# Shaping a minibinder against a Knr4/Smi1-like protein

The target was a Knr4/Smi1-like domain-containing protein. Its binding site lay mostly across loops and strands, where charged side chains bordered a hydrophobic patch.

Target sequence: MWTEAVTALPGTTLFQPPASEQSLVHCATVLGHPLPADLAALLRESNGIEGEYGDGLIWSAERIASENQSLRADAELATLYMPFDPLLFFADAGNGDLFALLARIDRPDVLVWNHEDDSRTWVAPSLAKYLEWWLTGRIEL

Starting binder sequence: NRYRGLTAKQQFAILYPELAAEFEKEGIELTDAELEDWVVLLLGMWQRDPELTVAEYRENVVRQ

Folding the sequences together gives this model.
Amino acid sequence: MWTEAVTALPGTTLFQPPASEQSLVHCATVLGHPLPADLAALLRESNGIEGEYGDGLIWSAERIASENQSLRADAELATLYMPFDPLLFFADAGNGDLFALLARIDRPDVLVWNHEDDSRTWVAPSLAKYLEWWLTGRIEL
Amino acid sequence: NRYRGLTAKQQFAILYPELAAEFEKEGIELTDAELEDWVVLLLGMWQRDPELTVAEYRENVVRQ
Repeated sequence: MWTEAVTALPGTTLFQPPASEQSLVHCATVLGHPLPADLAALLRESNGIEGEYGDGLIWSAERIASENQSLRADAELATLYMPFDPLLFFADAGNGDLFALLARIDRPDVLVWNHEDDSRTWVAPSLAKYLEWWLTGRIEL
Repeated sequence: NRYRGLTAKQQFAILYPELAAEFEKEGIELTDAELEDWVVLLLGMWQRDPELTVAEYRENVVRQ
């Protein structure tokens, strides 16, 4: 299961109570598309995962909904960056950059959004590999 | 933009002709939103490593 897999990885992680179905439904409703299956399954085990320094390794359903809604609707950001609609942000990279899944296609790949130059760079083939590679220092930003 | 006046499907086929052919062969019809997301993903893969070996790309794509 997701929490067992993360516990086997290096570092100190903090789990949360499972996300309610109401929170998951609300998140998908706010976003206007379903949550990716792996992310929803993870959130049903733990509503977000914090890393050693309180960083969001996986945001809660509520934070995913609010952050993505805010980014997608922001008119000032739309003058600076390409549309965010293709991306579903779910985690902090710790420097203002954000990790994302693809919002509207059935692909499990993880990208990182660089807030300085708006690049959207592939970093992992799946959410499971993102957790493994990020926590073992194999994703370099 | 040199692609103005083209549909999203036409633009995708110009940028990624082999992948567009594979989608057509498999009978996969993508919406404009799905094509946009595919472009974001494919550009993201290219930005990570334009010299990514065929074996690494095939492994990541085939497993998915």

All structures and binding outcomes described here were predicted by computation, and none was measured.

The binder had three helices and 64 residues. Below, residues numbered above 64 are the target's, and the rest are the binder's. Helix 2 made nearly all the starting contacts, running from the target loop carrying R104, I105 and R107 to the strand carrying W122. Each candidate was made from, and compared with, the best design so far, called the parent sequence.

## Helix 2 along the R104 loop

The first candidate combined D to A at position 37 with L to H at position 41, and it was predicted to bind far worse. D37 had formed a salt bridge with target R104 and a hydrogen bond to its backbone, while L41 had rested against L102, R107 and D109. The mutant could not be placed reliably. Losing the charge or adding a polar ring could each have been responsible.

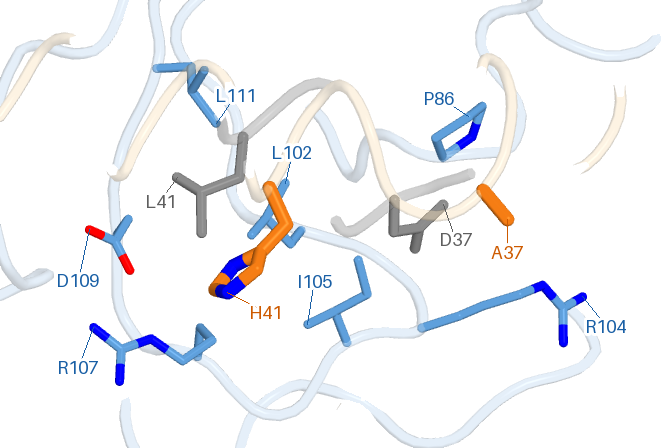
D to A at position 37 and L to H at position 41, with old side chains in gray, new ones in orange and target residues, including L102, R104 and R107, in blue. The close-ups each come from a single predicted structure, whose polar contacts are dashed; a bond that most other predictions lack is treated as absent in the text.

Changing L to F at position 41 left predicted affinity about the same. Phenylalanine kept leucine's partners and also reached target W122, while binder Q64 lost touch with R107. The site seemed to tolerate a larger hydrophobic group without rewarding it, and leucine stayed.

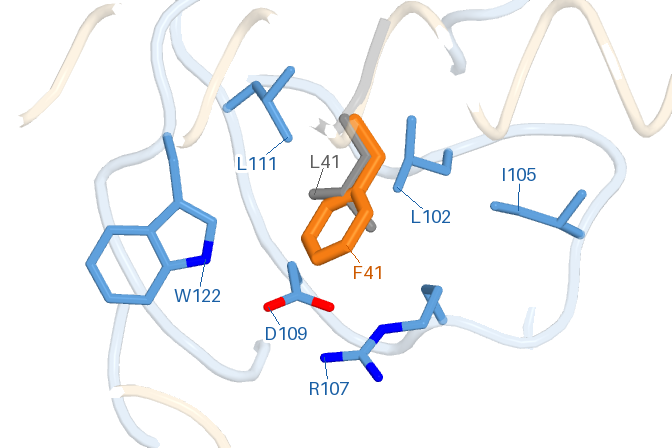
L to F at position 41, among target L102, R107, D109 and W122.

Pairing E to S at position 34 with G to L at position 44 was expected to reduce affinity sharply. Serine gave up the contact with target I105. Leucine reached L102, D109, L111 and W122, but glycine's backbone hydrogen bond to W122 disappeared and the binder shifted. A side chain here may have kept the helix from approaching closely, though the mutations were not separated.

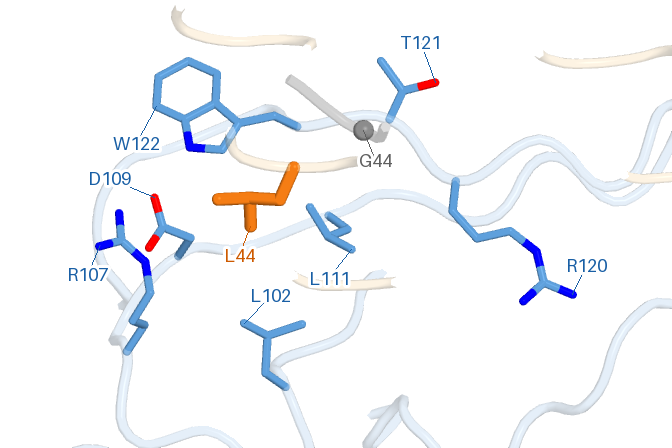
G to L at position 44, near target L102, D109, L111 and W122.

With E to Y at position 34, the binder was predicted to bind much worse. Glutamate had lain against target I105, and the mutant had no dependable binding position. Perhaps this arginine-bearing loop suited a flexible acid better than a bulky ring.

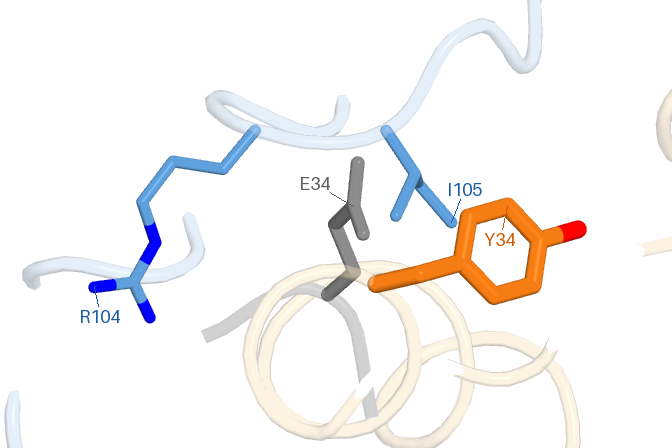
E to Y at position 34, overlaid on the parent's pose beside target R104 and I105.

The mutation E to D at position 36 made little difference to predicted binding and was not kept. The shorter acid only grazed target R104, where glutamate had made a salt bridge. That bridge appeared dispensable, possibly because D37 engaged the same arginine.

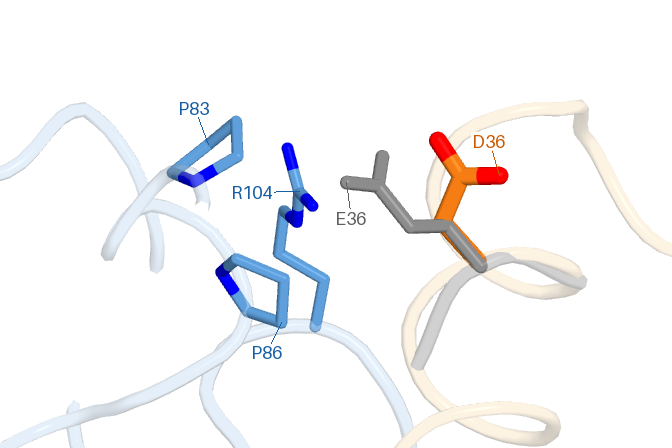
E to D at position 36, with target P83, P86 and R104.

## Helix 2 and its neighboring helices

In helix 1, F to L at position 23 was expected to enhance affinity, and this candidate became the parent sequence. Neither residue made steady contact with the target, so the effect was probably indirect, perhaps through repacking of the helices. Binder Y57 now met target W122, Q64 left R107, and R58 came near the like-charged R107.

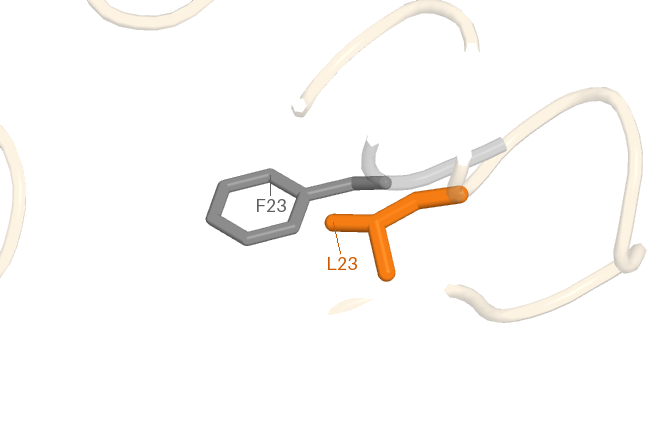
F to L at position 23, with no target residue close enough to draw.

Next came D to L at position 37 with G to Y at position 44, a pair predicted to bind far worse. No convincing complex emerged. Leucine could not reproduce aspartate's polar bonds to target R104, and tyrosine may have crowded the backbone contact with W122. Either could explain the loss.

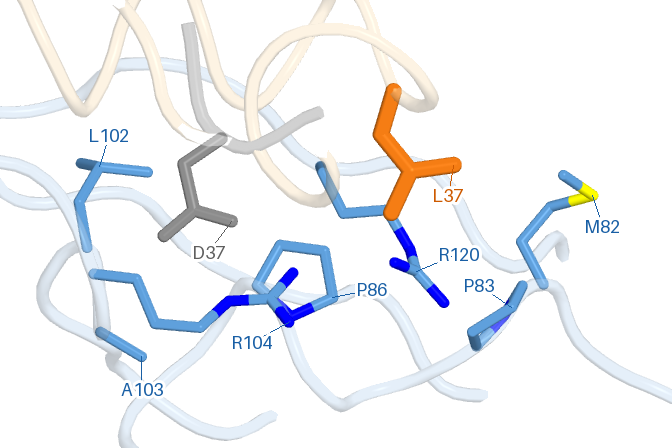
D to L at position 37, overlaid on the parent's pose near target P86, A103 and R104.

Together, W to F at position 38 and V to I at position 40 were expected to reduce affinity greatly. Position 38 still touched target I105 and R107, and position 40 still touched P86. Elsewhere, E34 lost I105 and Y57 lost W122, suggesting that even chemically similar replacements could disturb the fit.

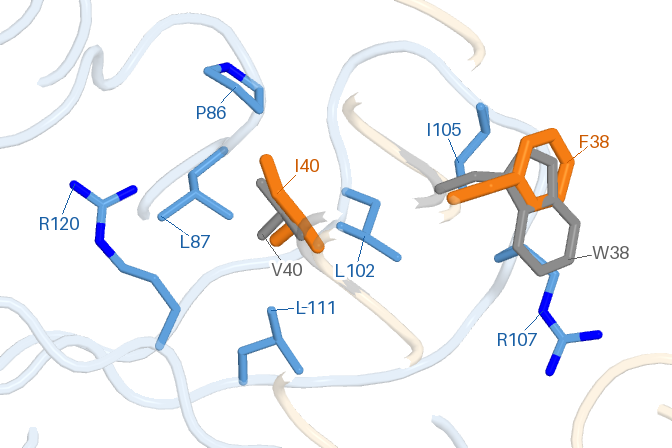
W to F at position 38 and V to I at position 40, with target P86, I105 and R107.

A candidate carrying only L to A at position 15 was predicted to bind much worse. Neither side chain held a steady contact with the target, and the contacts did not explain the result.

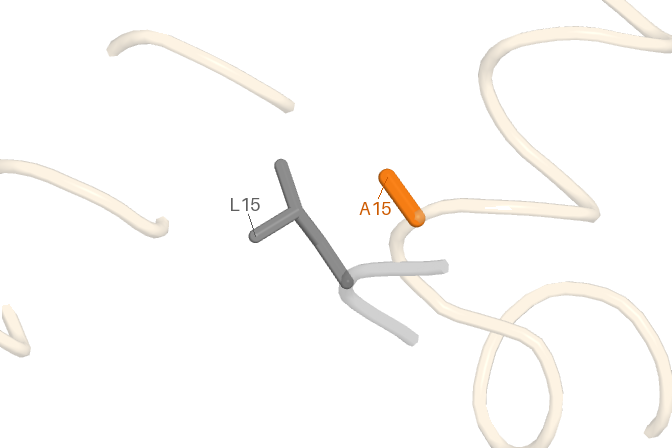
L to A at position 15, with the old binder overlaid on the new pose and no target residue within drawing range.

Predicted affinity fell steeply with A to I at position 33 plus W to Y at position 38. Both positions kept their target partners, R104 for the first and I105 and R107 for the second, but Y57 came away from W122. Both candidates with a smaller ring at position 38 had fared poorly, hinting at a preference for tryptophan, although each carried a second mutation.

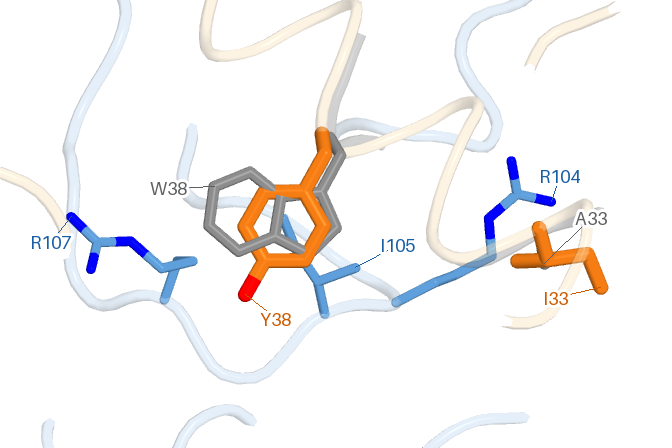
A to I at position 33 and W to Y at position 38, beside target R104, I105 and R107.

The combination of A to W at position 33 and Y to V at position 57 was predicted to bind far worse. Their respective contacts with target R104 and W122 vanished, and the binder moved. Tryptophan may have been too large beside the loop, or valine too short to reach the strand.

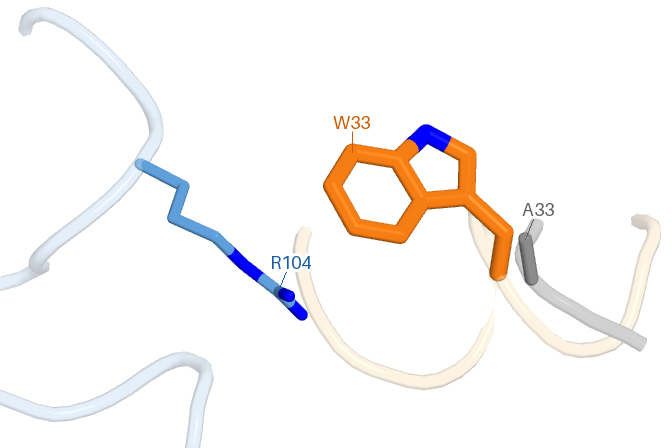
A to W at position 33 near target R104, with the old binder overlaid on the new pose.

Combining L to A at position 15 with D to R at position 32 was expected to enhance affinity, and both mutations entered the parent sequence. Neither position contacted the target steadily, before or after. Yet helix 1 gained contacts: A8 settled against target M82 and D118, and K9 hydrogen-bonded to the backbone of A78. Meanwhile Y57 left W122, and R58 moved away from R107.

Since A15 without R32 had fared badly, the arginine evidently made the difference in this background, perhaps by altering how the helices sat together. Whether it would have helped alone was not tested.

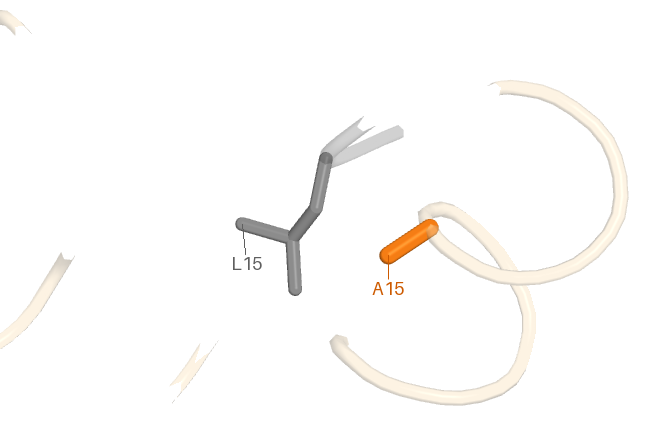
L to A at position 15 in the double mutant, with the old binder overlaid on the new pose and no target residue near enough to show.

## The surface around M82, R120 and L102

Introducing A to L at position 8 and E to Q at position 36 gave a candidate predicted to bind worse. Leucine kept alanine's partners and added target R120, but neighboring K9 lost its hold on A78 and Y81. Glutamine replaced the salt bridge to R104 with a hydrogen bond. That bridge had seemed dispensable earlier, so crowding at position 8 was a plausible but unproven cause.

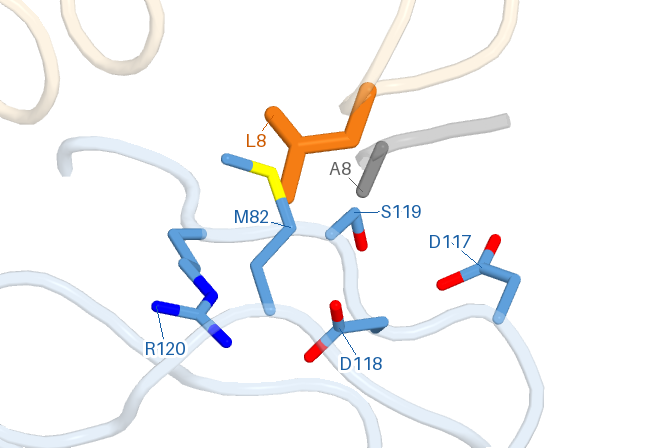
A to L at position 8, with target M82, D118 and R120.

A large reduction in affinity was expected from L to E at position 43. Leucine had only brushed target M82 and R120, and glutamate found no steady partner. Binder Q47 and N60 gained hydrogen bonds, but A8 lost M82 and D118, and K9 lost A78. A charge here may have unsettled the seating of helix 1.

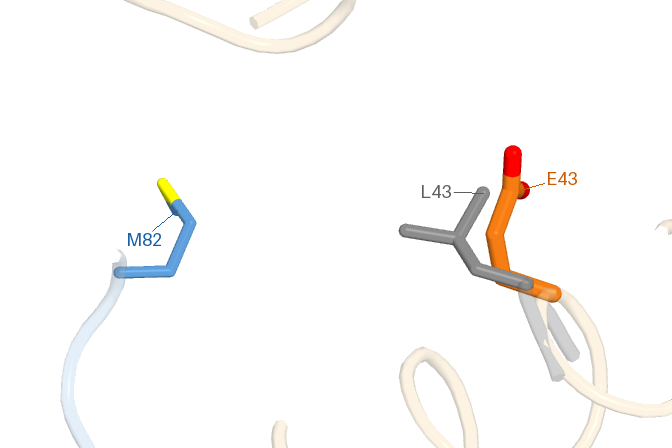
L to E at position 43, near target M82.

The candidate with K to Q at position 9 and V to E at position 40 was predicted to bind worse. Glutamine touched target M82 in place of lysine's hydrogen bonds to the A78 and Y81 backbones. Glutamate gained a salt bridge with R120 but gave up valine's contact with L87, and binder F12 lost P83. The new charge pair apparently did not repay those losses.

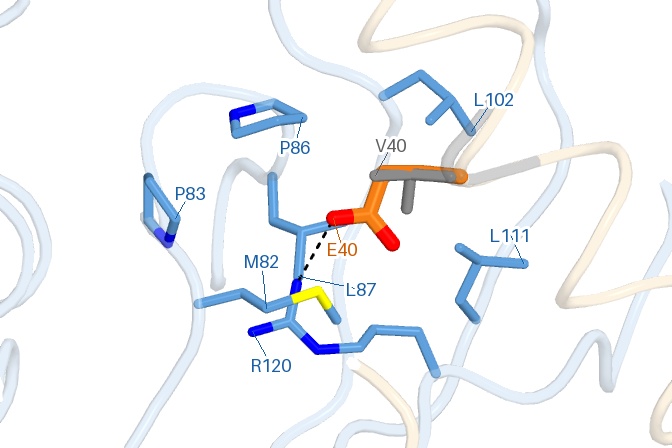
V to E at position 40, among target P86, L87 and R120.

Mutating L to Q at position 41 was expected to reduce affinity severely. Leucine had fitted against target L102, R107 and D109, whereas the mutant could not be positioned with confidence. Given that phenylalanine was tolerated and the histidine-bearing pair was not, this position probably needed a hydrophobic side chain.

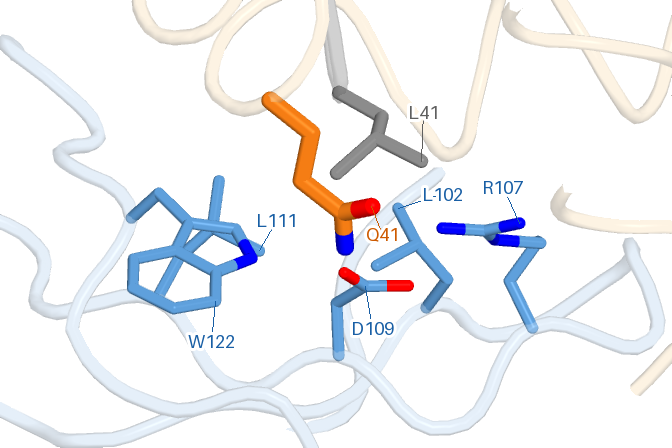
L to Q at position 41, overlaid on the parent's pose near target L102, R107 and D109.

## The whole interface

The best design carried L to A at position 15, F to L at position 23 and D to R at position 32. It was predicted to bind far better than the start, with a confidently modelled interface, although none of those residues steadily touched the target.

Final binder sequence: NRYRGLTAKQQFAIAYPELAAELEKEGIELTRAELEDWVVLLLGMWQRDPELTVAEYRENVVRQ

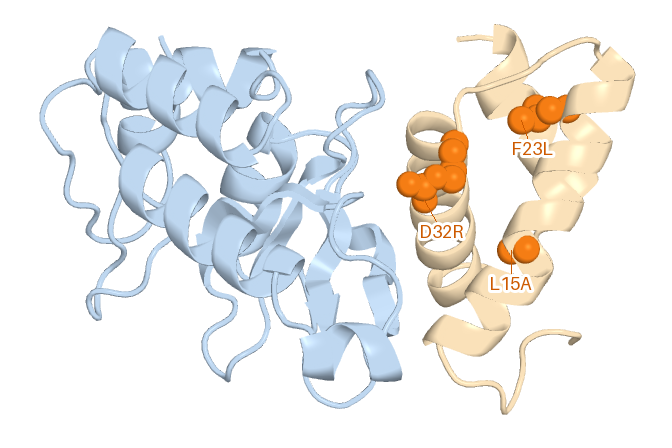
The final complex, with the target in pale blue, the binder in pale orange and side chains that differ from the start as orange spheres.

The predictions favored an interface built on helix 2: aspartate at position 37 to grip the target's R104 loop, leucine or phenylalanine at 41 against L102, and glycine at 44 for a close backbone approach to W122. Around these, they favored a small A33, glutamate at 34, tryptophan at 38, valine at 40 and leucine at 43, while either acid served at 36. On helix 1, A8, K9 and F12 extended the interface over the target's A78 to P83 stretch. Several of these preferences, including those at 37 and 44, rested only on paired mutations.

The predictions disfavored polar replacements at 41 and 43, and candidates with extra bulk at 8, 33, 34 or 44. A new contact did not tend to help when it displaced established ones, and the predicted gains came from supporting positions that seemed to adjust how the helices met the target.